# Side-chain variants of a helical minibinder against a DUF721 domain-containing protein

The starting design is an 81-residue minibinder of three helices, with the first and third laid against a largely helical surface of its target, a DUF721 domain-containing protein.

Target sequence: MQGMRDLLKKELGRSLQGLSELDRLQAAWPVACGRQLAERARITAFESGTVQIEAEDNVWLAQLLSMRAMLEVELAKIAAVKLSGIHFYLKSFRGDR

Starting design: SEKELKKELAEVVEIWLIFLDGNKKLLEKVAKLSPEFKKLLKKAKKAVAKARKEKEIPILQEAIKIIAETVKFFNKVVKAN

The predicted pose of the binder on its target:
């Protein structure tokens, strides 16, 4: 069974229910995407049911895009927040990097 | 099997560590609100460190028990504030 891992994720999600929707999503994000992606992308906003996620660079953006459907399901599940979608974008600054 | 159980328990501990590492500021904020939670969090960290080093089923099970206690108390403190 998916067994103890899913049980812990569920218990963590329950513990977050006292937080705002944005705070729940931000707290759930590392568990939903894993340590490596969490260090390279962060949730910046939750607007009209859409989670805004800033990726550090194009390499990490491409990986996030390939995983979008899975991340949307997992994030919604752990955070216990209904999502309309996820929007990924690059960290903004002058000049391309 | 005993090998599969050990692996599964270790993966549960790893999820807790990912949550802990990704939410340091949130957990510190809650720990400031509740000395009892701070004590449980410290106890959980020690138990997890031992479980990661030794990786024996009884030690892993003890760590997970303390993690569950800590998560339950975290929920209590967050709801109160």
């Amino acid at each position: 069974m998916q067994g103890m891992r899913d049980l812990l994720k569920k218990e963590l999600g329950r513990s977050l229910q006292g937080l705002s929707e944005l705070d729940r999503l931000q707290a759930a994000w590392p568990v939903a995407c894993g340590r490596q992606l969490a260090e390279r992308a962060r949730i910046t906003a939750f607007e009209s049911g859409t989670v805004q996620i800033e990726a550090e660079d194009n390499v990490w953006l491409a990986q996030l895009l390939s995983m979008r459907a899975m991340l949307e399901v997992e994030l919604a599940k752990i955070a216990a927040v209904k999502l309309s979608g996820i929007h990924f974008y690059l960290k903004s600054f002058r000049g391309d990097r | 099997s005993e090998k599969e159980l050990k692996k599964e328990l270790a993966e549960v501990v790893e999820i807790w560590l990912i949550f802990l590492d990704g939410n340091k500021k949130l957990l510190e904020k809650v720990a400031k609100l509740s000395p009892e939670f701070k004590k449980l969090l410290k106890k959980a960290k020690k138990a997890v460190a031992k479980a990661r080093k030794e990786k024996e089923i009884p030690i892993l099970q003890e760590a997970i028990k303390i993690i569950a206690e800590t998560v339950k108390f975290f929920n209590k403190v967050v709801k109160a504030n």

All structures and effects on binding described here come from computational prediction, not from measurement at the bench.

On binder helix 1, Leu9, Val12, Ile15, Trp16 and Phe19 form a hydrophobic stripe along target Met4, Leu8, Leu12 and Leu16. Beside it, binder Glu11 pairs with target Arg5, and binder Glu14 and Asp21 pair with target Arg35. Helix 3 sets Val71, Phe74, Asn75 and Val78 against the stretch from target Glu11 to Leu19. Each step mutates the parent sequence, meaning the best design so far, and is compared with it.

## Step 1: E8M

E8M, in helix 1, is strongly disfavored by the calculation. Binder Glu8 only grazes target Met1, whereas the methionine settles against target Met4. Meanwhile, binder Val12, Ile15 and Val71 lose their respective contacts with target Arg5, Lys9 and Leu12. The new hydrophobic contact may come at the price of unseating the rest of the interface, and the parent sequence stands.

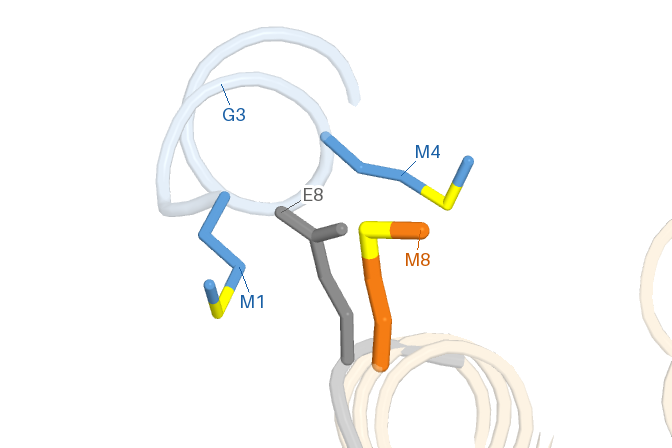
E8M near target Met1, Gly3 and Met4, with the old side chain in gray, the new one in orange and target residues in blue. Each close-up shows one of several predicted models, with close polar atoms joined by dashes; the text follows the consensus of the predictions, so the two can differ.

## Step 2: L17D

The calculation favors L17D, which is carried forward. The helix 1 leucine hardly reaches target Arg35, but aspartate forms a salt bridge with it, joining binder Glu14 and Asp21. Packing shifts elsewhere, with both gains and losses, and binder Arg52 ends up near the like charge of target Arg35. The added charge pairing plausibly outweighs that repulsion.

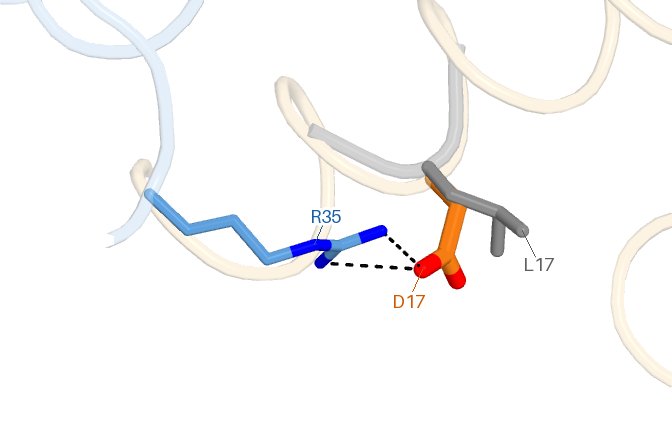
L17D beside target Arg35.

## Step 3: E8W and G22N

Together, E8W and G22N are heavily disfavored, and neither is kept. In the parent sequence, binder Glu8 lies against target Met1 and Met4, while Gly22, further along helix 1, just brushes target Pro30. The variant cannot be placed reliably on the target, so its contacts are unknown. Both mutations add bulk, and either could be responsible.

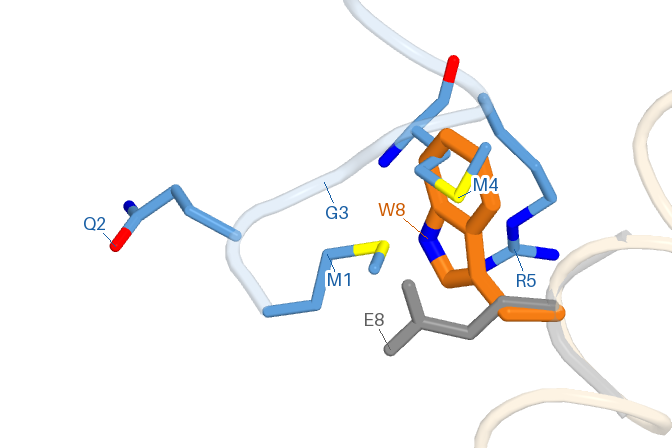
E8W, with the variant laid onto the earlier design's pose, near target Met1 through Arg5.

## Step 4: G22I

G22I is disfavored by a wide margin, so glycine stays. Again the prediction yields no trustworthy arrangement of the complex. With binder Gly22 sitting close to target Pro30, a reasonable inference is that the lack of a side chain lets the helices approach, and that a branched isoleucine holds them apart.

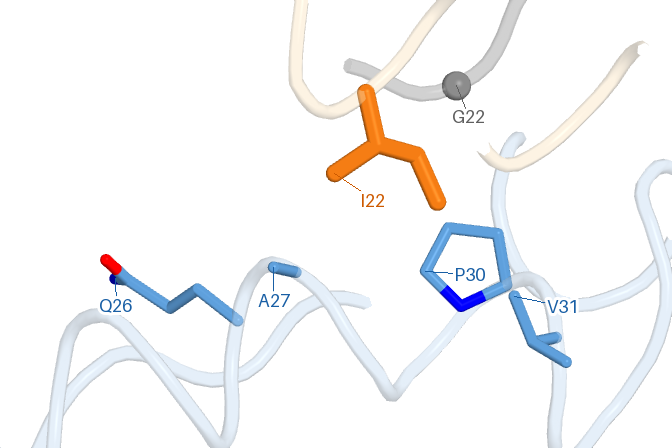
G22I with target Gln26, Ala27, Pro30 and Val31.

## Step 5: N23Y

The calculation strongly disfavors N23Y, and it is dropped. Binder Asn23, in helix 1, rests against target Ala27 and hydrogen-bonds to its backbone. With tyrosine there is no dependable model of the complex. The ring is probably too large for a site that suits a short amide.

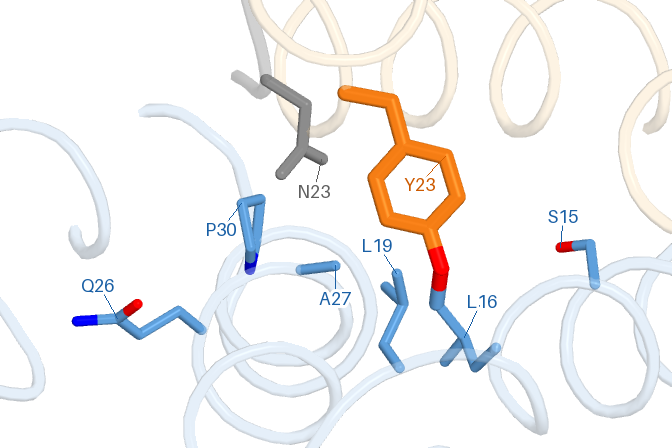
N23Y among target Leu16, Leu19, Gln26, Ala27 and Pro30.

## Step 6: F74K

In helix 3, F74K is sharply disfavored and is not retained. Binder Phe74 lies against target Ser15. Lysine hydrogen-bonds to the backbone of that serine instead, and binder Val78 loses touch with target Gly18. With target Leu16 and Leu19 close by, a flexible charged chain seems a poor substitute for a hydrophobic ring, even with the added hydrogen bond.

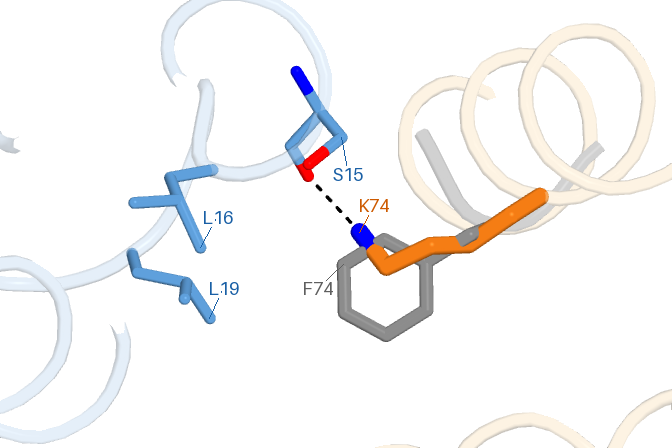
F74K with target Ser15, Leu16 and Leu19.

## Step 7: V71L

V71L is favored by the calculation and joins L17D in the parent sequence. In the preceding model, this helix 3 valine contacts only target Ser15. Leucine keeps that contact, reaches target Leu12 and makes a backbone hydrogen bond with Ser15, although binder Trp16 parts from target Leu8. The extra reach likely fills the space between the helices better.

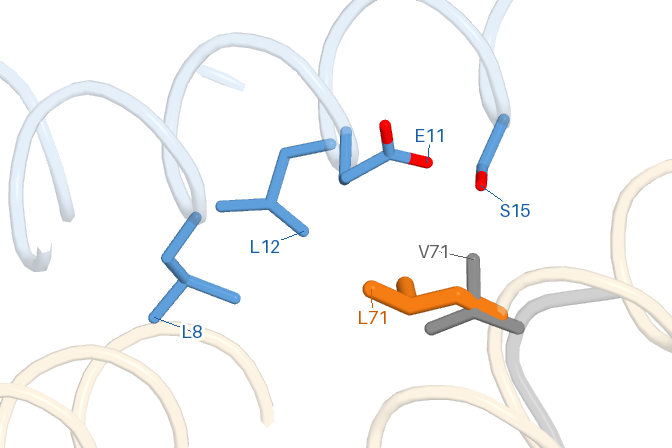
V71L facing target Leu8, Glu11, Leu12 and Ser15.

## Step 8: W16A and A68Y

The combination of W16A and A68Y is favored, and both mutations go forward. On helix 1, replacing Trp16 gives up its contact with target Leu12 and leaves an alanine that only skims target Leu8. On helix 3, Ala68 has no consistent partner, whereas tyrosine lies against target Leu8 and Glu11 and hydrogen-bonds to the Leu8 backbone.

Binder Glu8, Ile18 and Lys72 also gain contacts with target Met4, Val31 and Glu11, respectively. Against that, binder Ile15 leaves target Val31 and binder Leu71 loses its hydrogen bond. Removing one aromatic side chain may make room for the other, but neither mutation is tested alone, so the credit belongs to the pair.

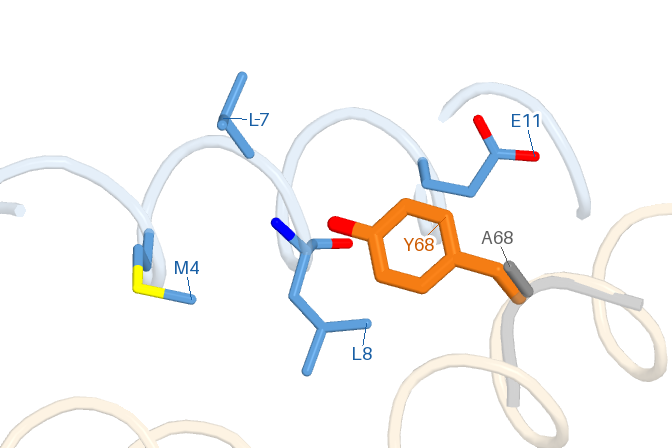
A68Y with target Met4, Leu7, Leu8 and Glu11.

## Step 9: P35K

The calculation is essentially indifferent to P35K, and the parent sequence is unchanged. This binder position lies on helix 2, and neither proline nor lysine makes a lasting contact with the target, which fits the lack of effect.

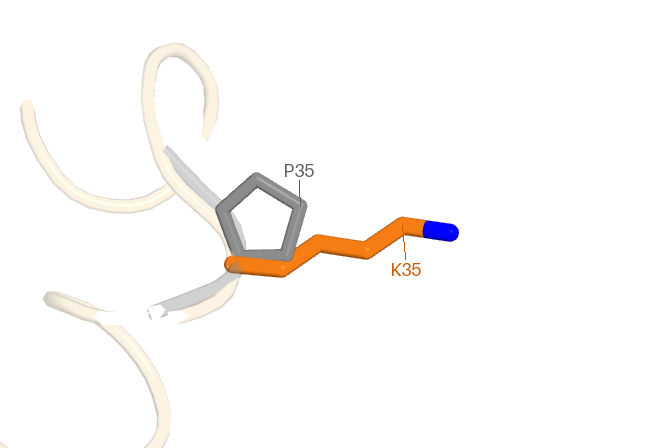
P35K, with no target residue near enough to be drawn.

## Step 10: E11D

E11D is neither favored nor disfavored, so glutamate remains. The shorter aspartate on helix 1 still touches target Arg5 but no longer forms the salt bridge. That ion pair apparently adds little to predicted binding, as often happens when water can compete for both charges.

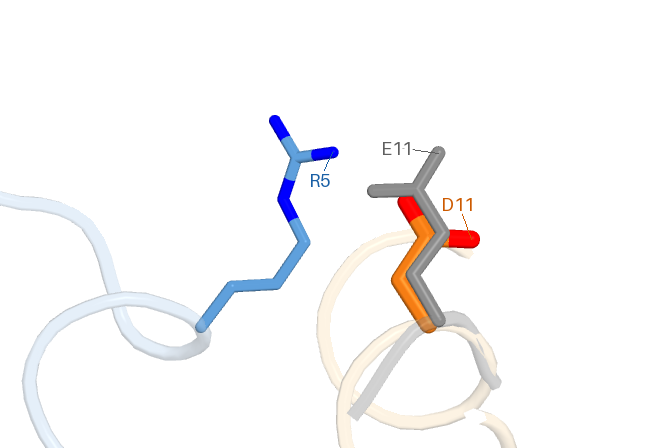
E11D next to target Arg5.

## Step 11: F19Y

F19Y comes out about level with the parent sequence and is not adopted. Binder Phe19 reaches from helix 1 to target Leu12, Leu16 and Val31, of which tyrosine retains only Leu12. Binder Leu26 also loses target Leu19, and binder Phe74 loses target Leu16. Such losses would suggest a penalty, so the contacts do not explain this result.

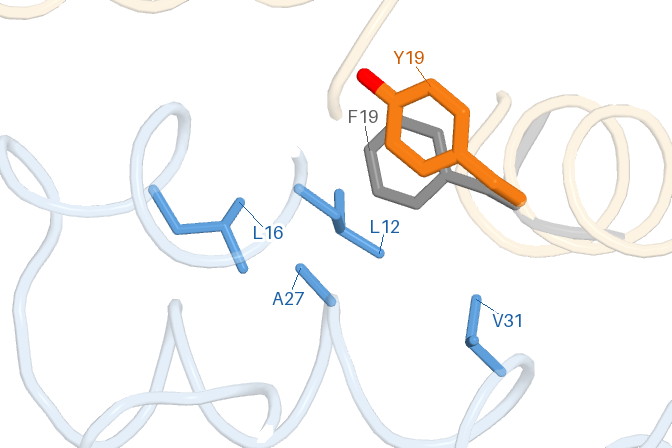
F19Y among target Leu12, Leu16, Ala27 and Val31.

## Step 12: D21E and F73L

D21E with F73L makes little difference to the calculation, and neither is kept. On helix 1, the salt bridge from Asp21 to target Arg35 dwindles to a marginal contact with glutamate. Position 73 on helix 3 has no regular target partner as either residue. Binder Glu14 and Asp17 may be enough to satisfy the arginine.

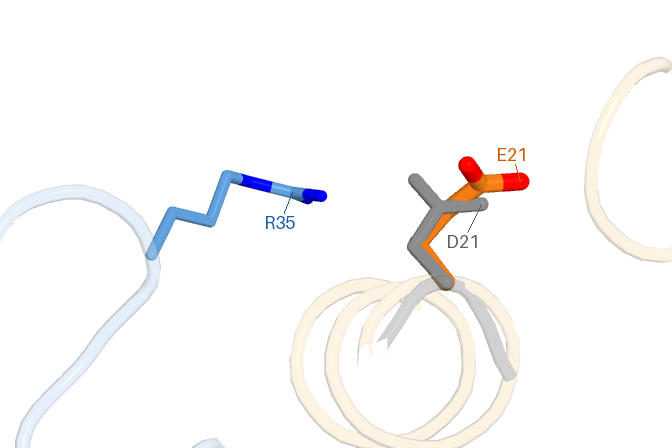
D21E alongside target Arg35.

## Step 13: E8S and K72R

For E8S and K72R together the outcome is neutral, leaving the parent sequence in place. Serine at binder position 8 touches target Met4 just as glutamate does. On helix 3, arginine largely gives up the contact between Lys72 and target Glu11. Unless the effects cancel, neither original side chain seems essential.

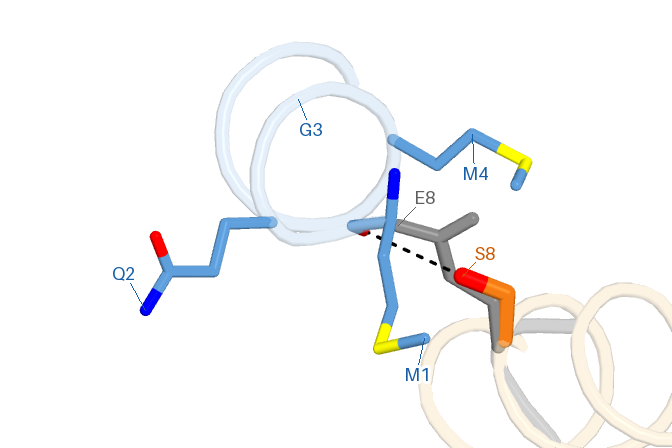
E8S near target Met1, Gln2, Gly3 and Met4.

## Step 14: F74D and K79H

The helix 3 pair F74D and K79H is disfavored and set aside. Binder Phe74 by now covers target Ser15, Leu16 and Leu19, while aspartate holds on to none of them. Histidine rests against target Gln17, which binder Lys79 only grazes. Loss of the ring is the likelier cause, given F74K, though this step does not separate the mutations.

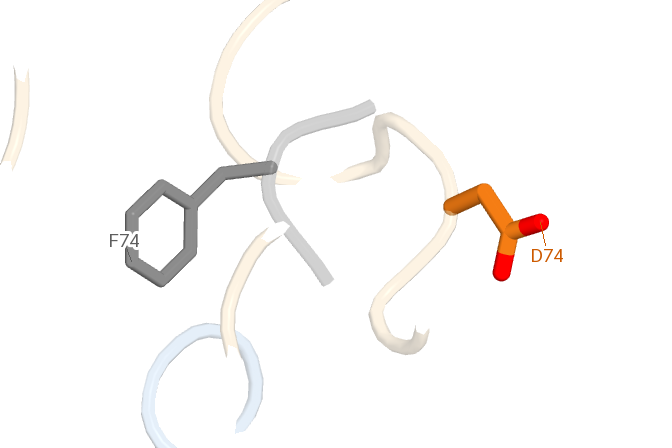
F74D, with the old binder laid onto the new pose and no target residue close enough to be drawn.

## Step 15: L9Y

With L9Y the calculation shows no real preference, and leucine stays. Both side chains lean from helix 1 onto target Met4. This position near the end of the interface appears to accept either an aliphatic or an aromatic surface.

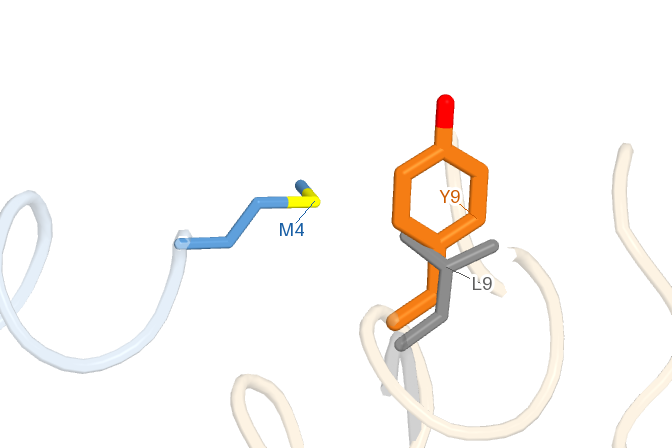
L9Y beside target Met4.

## Step 16: E8Y and E11W

E8Y combined with E11W is disfavored, and both are discarded. The tyrosine keeps the contact with target Met4, hydrogen-bonds to its backbone and reaches target Met1. The tryptophan lies along target Arg5 and Lys9, without the salt bridge. However, binder Leu9 and Val12 both lose target Met4, and Val12 also loses target Arg5. The bulky rings may lift the existing hydrophobic stripe away, much as E8M seems to do.

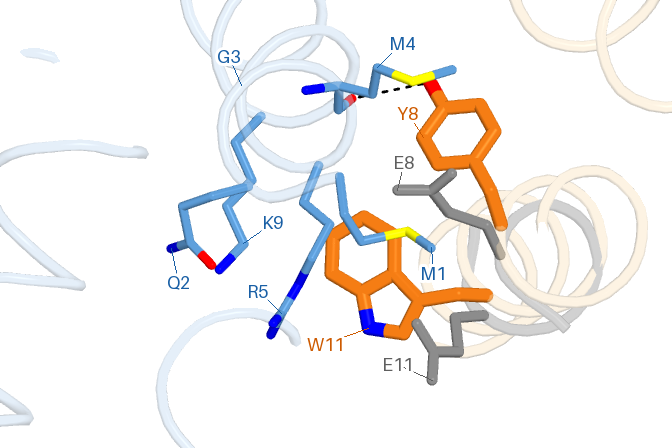
E8Y and E11W with target Met1 through Arg5, and Lys9.

## Step 17: E11R

The charge reversal E11R is roughly neutral in the calculation and is not carried forward. The new arginine still lies against target Arg5, now with like charges close together, while binder Glu8 takes over the salt bridge. That handover may soften the change, although E11D already suggests the bridge is dispensable.

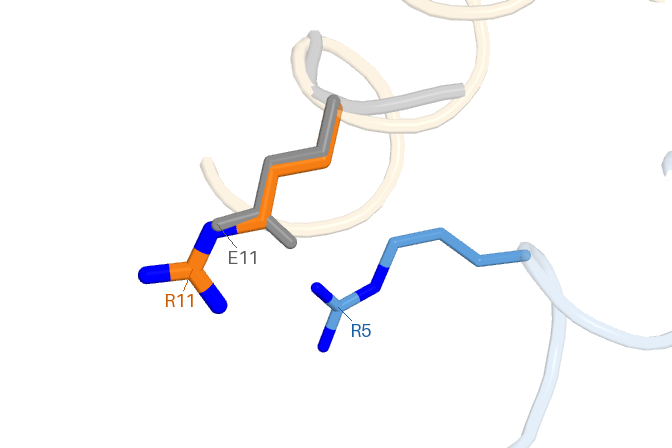
E11R alongside target Arg5.

## The design with W16A, L17D, A68Y and V71L

The best-ranked variant is the parent sequence from step 8, which the calculation strongly favors over the start. Its interface is predicted with confidence.

Final design: SEKELKKELAEVVEIADIFLDGNKKLLEKVAKLSPEFKKLLKKAKKAVAKARKEKEIPILQEAIKIIYETLKFFNKVVKAN

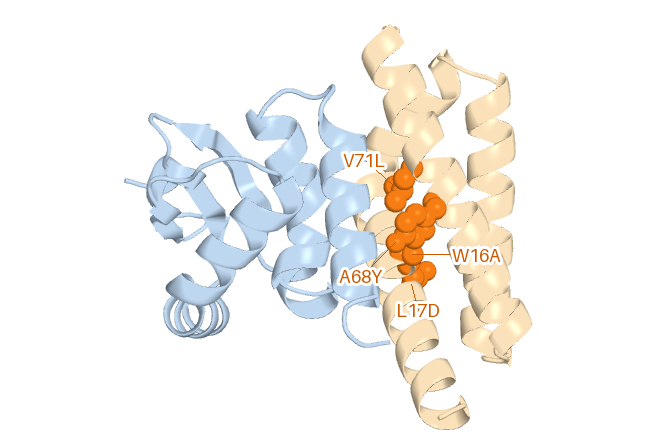
The whole final complex, with the target in pale blue, the binder in pale orange and the side chains of W16A, L17D, A68Y and V71L as orange spheres.

## What this target wants from a binder

The predictions favor hydrophobic cover over target Met4, Leu8, Leu12, Leu16, Leu19 and Val31. Binder helix 1 supplies Leu9, Val12, Ile15, Ile18, Phe19 and Leu26, with tyrosine tolerated at 9 or 19. Helix 3 does best with leucine at 71 and phenylalanine at 74, and with tyrosine at 68 when paired with alanine at 16.

Among polar contacts, they favor an acidic cluster around target Arg35, with binder Asp17 joining Glu14 and Asp21, and the short amide of binder Asn23 against the backbone of target Ala27. The charge at binder position 11 matters little.

The binder changes they argue against are bulk at Gly22, a large ring at Asn23, a charge in place of Phe74 and probably any large hydrophobic residue at position 8. In these models, a new contact at the edge of the interface does not make up for disturbing the packing next to it.